# Mutating a helical minibinder against NEURL4

The target, from human Neuralized-like protein 4 (NEURL4): TLEFLENHGKNILLSNGNRTATRVASYNQGIVVINQPLVPQLLVQVRIDFLNRQWTSSLVLGVITCAPERLNFPASACALKRAAWLLRGRGVFHNGLKICEKFGPNLDTCPEGTILGLRLDSSGGLHLHVNGVDQGVAVPDVPQPCHALVDLYGQCEQVTIVNP

The starting binder, 93 residues long: SDALRLFFEARRIIYEGGDPEEALKKAKEAFELFIKEGNLEFAAFTAVVIVELLKKLGKDPEEIKKWIEIAIELAEKAGNKLLVRIARKLEKE

The site spans target strands carrying L13, S15, T22, R23, F50, E157 and Q158, and loops carrying V24, A25, S26 and N52. From binder helix 1, F8, R11, R12 and Y15 gather around target F50, with the arginines forming salt bridges to target E157 and E112, respectively. Binder E41 and F42 in helix 3 and L83 in helix 5 meet target L13, while binder F45 rests on target V24.

All structures and outcomes here come from computer modelling, so each is a prediction rather than a measurement.

## L4→Y and Y15→E

In helix 1, binder L4 only grazes target S15, T20 and Q158. Binder Y15 lies against target F50 and N52 and hydrogen-bonds to N52 and E157. What happens when the helix gains one tyrosine and loses another?

Prediction: The pair is expected to help greatly, and this variant becomes the running best. Y4 hydrogen-bonds to target S15 and presses against F50 and Q158, while E15 merely brushes target S26. The binder shifts: its F8 trades target Q158 for T22 and E157, its R11 and R12 leave target F50, and R11 bonds to the backbone of target R23. The new ring may anchor this arrangement, though neither mutation is tested alone.

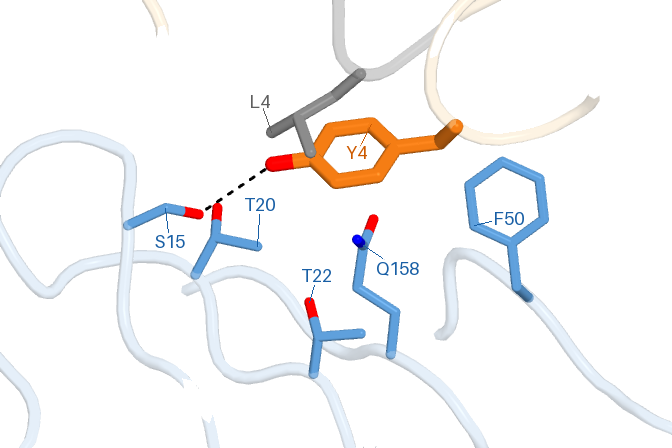
L4→Y near target S15, T20, T22, F50 and Q158, with the old side chain gray, the new one orange and target residues blue. These views use one predicted model apiece and draw its polar contacts as dashes; some don't hold up in repeat predictions, and the text doesn't count them.

## A3→R, Y4→L and K89→E

Binder A3 in helix 1 and K89 in helix 5 have no lasting target contact, whereas Y4 engages target S15, F50 and Q158. How does leucine fare alongside two charge changes?

Prediction: This variant is expected to hurt badly, and no reliable bound arrangement emerges. Losing the ring is a plausible cause, but the charge changes could contribute.

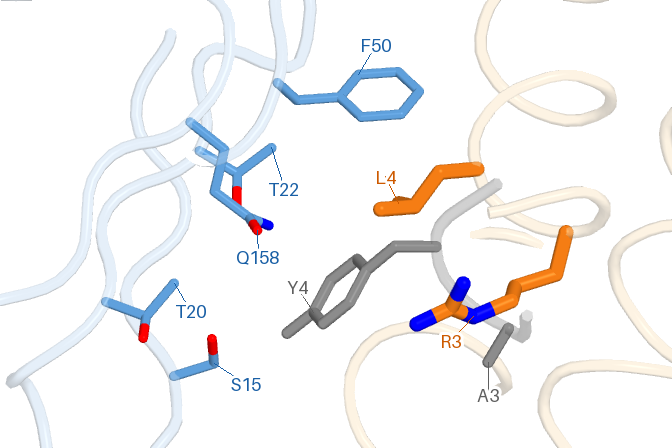
Y4→L and A3→R, with target S15, T20, T22, F50 and Q158.

## Y4→L, R5→K and R12→K

Along helix 1 from Y4, binder R5 touches target F50 and pairs with E112, while binder R12 touches target N52 and pairs with E157. What if both become lysine as Y4 becomes leucine?

Prediction: Together the mutations are expected to hurt severely, leaving the binder's placement uncertain. Lysine keeps the charge but lacks arginine's flat, hydrogen-bonding guanidinium group; any cost of that is entangled with the loss of Y4.

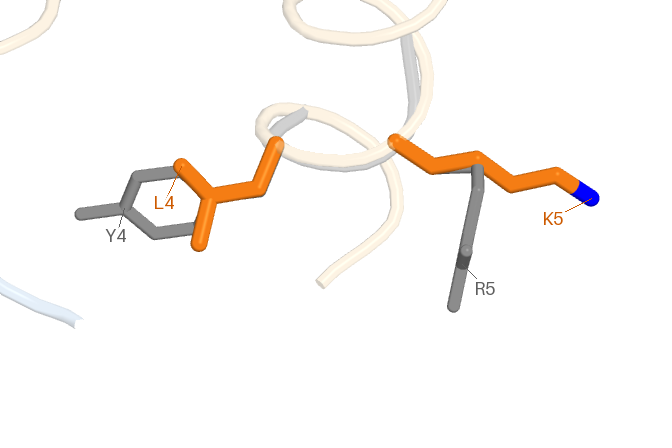
Y4→L and R5→K, with the old binder overlaid on the new pose and no target residue near enough to draw.

## Y4→L and R12→Y

Here the tyrosine beside target F50 goes, and another replaces the arginine beside target N52 and E157. Does it matter where helix 1 carries its ring?

Prediction: The move is expected to hurt greatly. No dependable complex appears, perhaps because ring packing and a salt bridge are given up together.

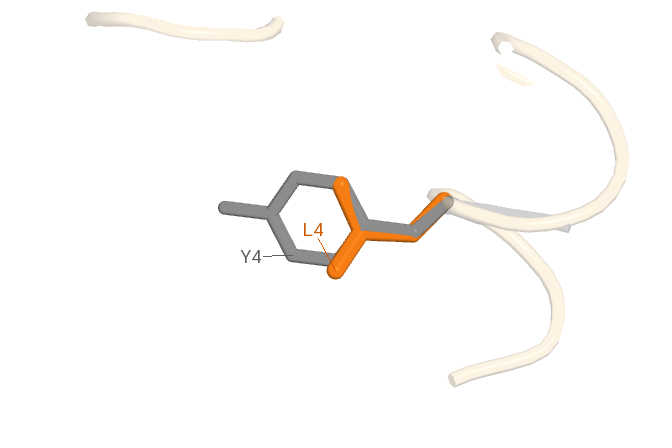
Y4→L, with the old binder superimposed on the new pose and no target residue in drawing range.

## Y4→L and K81→E

Binder K81, in helix 5, has no steady partner on the target. What follows from reversing its charge while replacing the Y4 ring at target F50?

Prediction: This pair is also expected to hurt badly. L4 only skims target F50 and Q158 and cannot hydrogen-bond through its side chain to S15. Binder E15 gains a bond to the backbone of target S26, apparently too little to offset the looser fit at position 4.

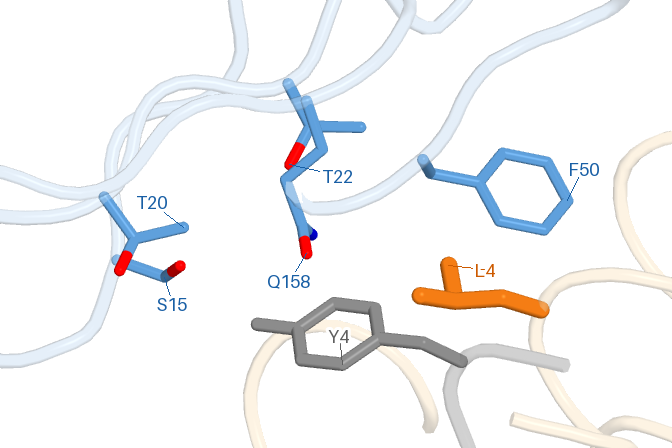
Y4→L beside target S15, T20, T22, F50 and Q158.

## Y4→L, V49→F and E52→D

Unlike Y4, binder V49 and E52 in helix 3 make no persistent target contact. What comes of enlarging one and shortening the other, with leucine at position 4?

Prediction: The combination is expected to hurt greatly. L4 reaches target F50, but the S15 bond and Q158 packing disappear. Binder E15 bonds to the backbone of target S26 as binder R11 lets go of it, and binder F42 leaves target S15. Y4→L is common to all these setbacks, making it the likeliest cause, although it never appears alone.

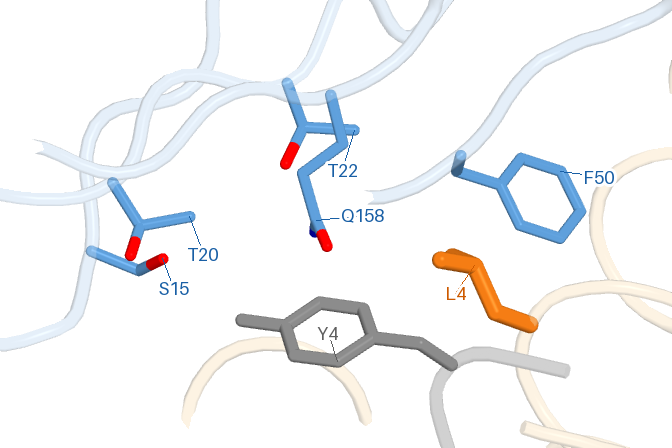
Y4→L, shown with target S15, T20, T22, F50 and Q158.

## Y4→F, V48→I and I86→L

Phenylalanine keeps the ring of binder Y4 but drops the hydroxyl available to target S15. Binder V48 in helix 3 and I86 in helix 5 lack steady target contacts. How do these conservative swaps turn out?

Prediction: They are expected to help, giving a new running best. F4 still sits against target F50 and Q158, without the hydrogen bond. This suggests that the ring matters more than the hydroxyl, though the contacts do not explain the gain, which could come from any of the mutations.

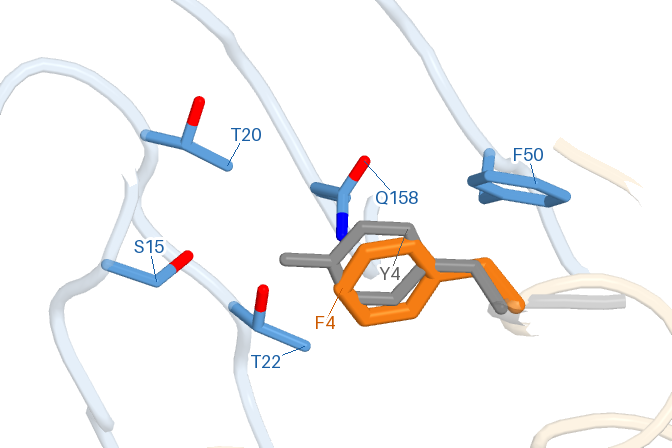
Y4→F among target S15, T20, T22, F50 and Q158.

## R11→W, E15→L, F42→R and F45→R

Binder R11 bonds to the backbone of target R23 and S26, touches V24 and A25, and pairs with E157, though it sits near R23's positive charge. Binder E15 has no stable contact. Binder F42 and F45 cover target L13 and V24, with F42 also reaching S15 and T22. What if helix 1 turns more hydrophobic and helix 3 more charged?

Prediction: The exchange is expected to hurt severely, and the binder cannot be placed with confidence. Arginines probably suit the nonpolar patch poorly, and tryptophan cannot reproduce R11's polar network.

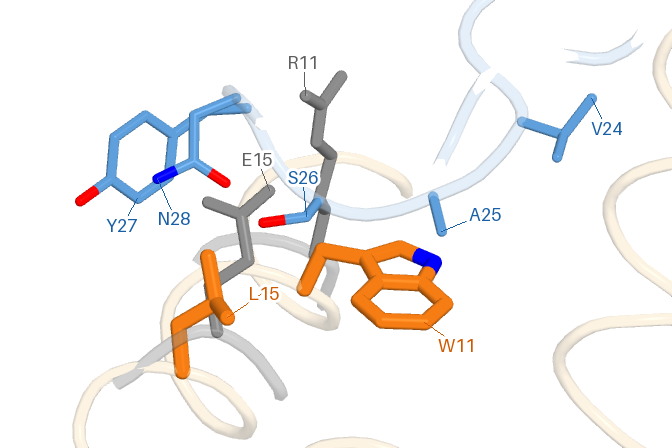
R11→W and E15→L, with the old binder overlaid on the new pose, near target V24, A25, S26, Y27 and N28.

## F4→Q, R11→I, R12→H, E41→I and F45→A

Binder F4 meets target F50 and Q158, and both arginines pair with target E157. In helix 3, E41 touches target S15, and F45 covers target L13 and V24. How does the interface respond when all five change?

Prediction: These mutations are expected to hurt greatly, with no trustworthy docking. Removing aromatic surface and salt bridges probably weakens both helices' hold, but the individual costs cannot be separated.

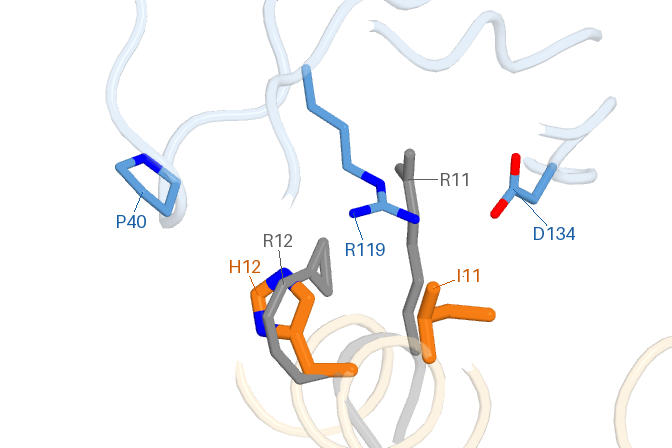
R11→I and R12→H, with the old binder superimposed on the new pose, near target P40, R119 and D134.

## E16→R, I48→V, L82→W, L83→I and R85→E

Binder E16 in helix 1 grazes target Q54, and L83 in helix 5 rests on target L13. Binder I48, L82 and R85 have no regular target partners. What does reworking these positions do?

Prediction: The set is expected to help slightly and becomes the running best. I83 keeps the contact with target L13, W82 lightly brushes target K10 and V24, and R16, V48 and E85 make no lasting contact. Binder E15 now lies near the like-charged target E157. The extra nonpolar surface may be useful, but no single mutation earns the credit.

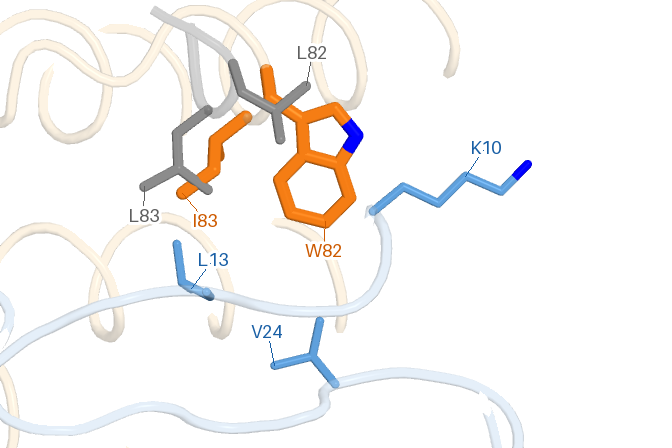
L83→I and L82→W with target K10, L13 and V24.

## K81→R

Binder K81 still has no steady target contact. Does a different positive side chain matter?

Prediction: It is expected to make little difference, so the running best stands. R81 also stays unengaged. Elsewhere, binder R12 bonds to the backbone of target L51, binder R16 bonds to target Q54, and binder E15 no longer sits close to target E157, all without clear benefit.

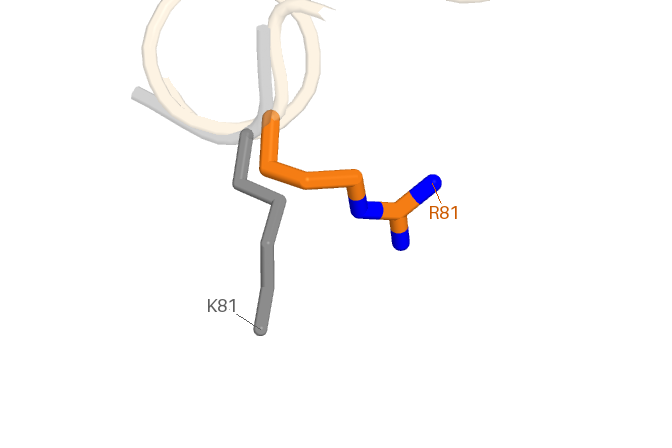
K81→R, with no target residue close enough to show.

## S1→K and F42→Q

Binder S1, at the chain's tip, just reaches target F50, while F42 lies across target L13, S15, T22 and V24. What do a charged tip and a polar amide bring?

Prediction: They are expected to hurt badly, and no convincing bound position remains. Glutamine probably cannot replace the ring's broad nonpolar contact, although K1 may share the blame.

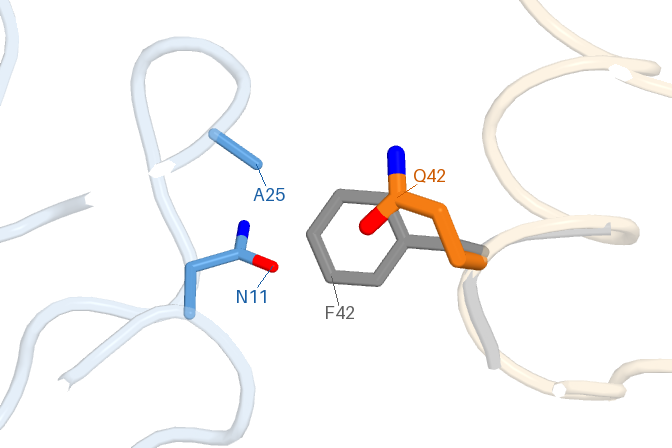
F42→Q, with the old binder overlaid on the new pose, near target N11 and A25.

## K25→E and V48→I

Neither binder K25 in helix 2 nor V48 in helix 3 consistently touches the target. What is the effect of a charge reversal plus a little bulk?

Prediction: The pair is expected to be roughly neutral and is not kept. Both new residues stay off the interface, which may explain why, although binder R12 gains a bond to the backbone of target L51.

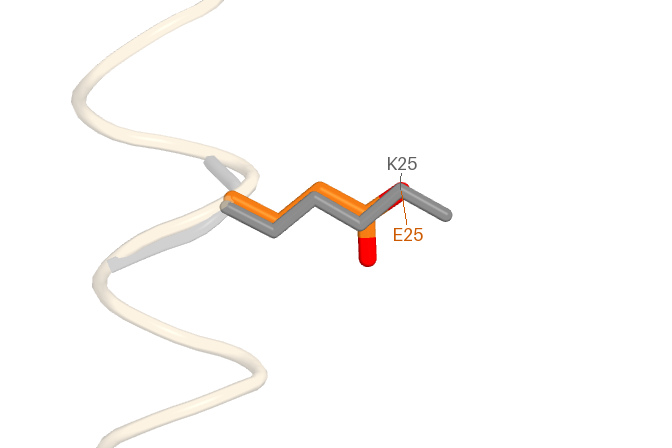
K25→E, with no target residue within drawing distance.

## V48→I

Binder V48 has no steady target partner. What does isoleucine do on its own?

Prediction: It is expected neither to help nor to hurt appreciably, so valine stays. I48 gains no contact. Binder R11 switches a backbone bond from target R23 to V24 and loses its salt bridge to target E157, while binder E15 no longer crowds that acid. These shifts may offset one another.

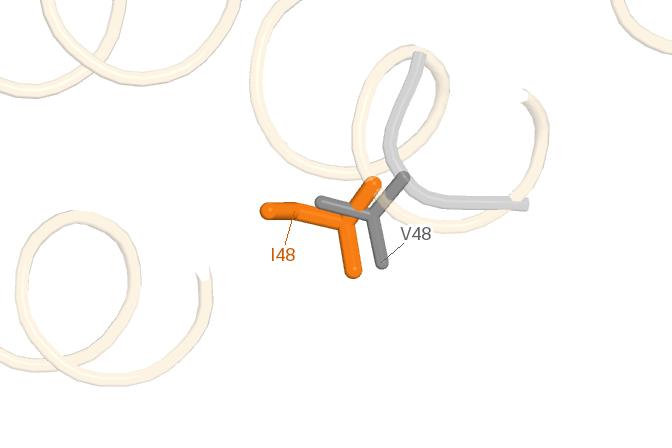
V48→I, with no target residue near enough to appear.

## What the predictions favor

The overall best is the variant that introduces W82 and I83: SDAFRLFFEARRIIERGGDPEEALKKAKEAFELFIKEGNLEFAAFTAVVIVELLKKLGKDPEEIKKWIEIAIELAEKAGNKWIVELARKLEKE

It carries L4→F, Y15→E, E16→R, L82→W, L83→I, R85→E and I86→L. Its interface is confidently modelled, and it is predicted to bind far better than the start.

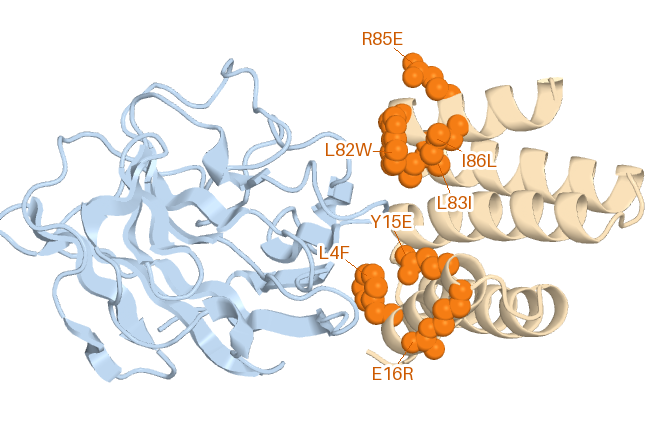
The final complex, with the target pale blue, the binder pale orange and side chains that differ from the start as orange spheres.

The predictions favor an aromatic ring at binder position 4 against target F50, with no need for a hydroxyl, and binder F8 packed alongside. They also favor nonpolar cover for target L13 and V24, supplied by binder F42 and F45 and by leucine or isoleucine at 83. Binder R11 and R12 provide positive charge near target E157, with R11 also bonding to the target backbone, although neither is tested alone.

Mutations at binder positions 25 and 48, and arginine at 81, appear to matter little. The changes to avoid, judging from variants with several mutations, are leucine in place of the ring at 4, polar or small residues at 42 and 45, and loss of the interface arginines.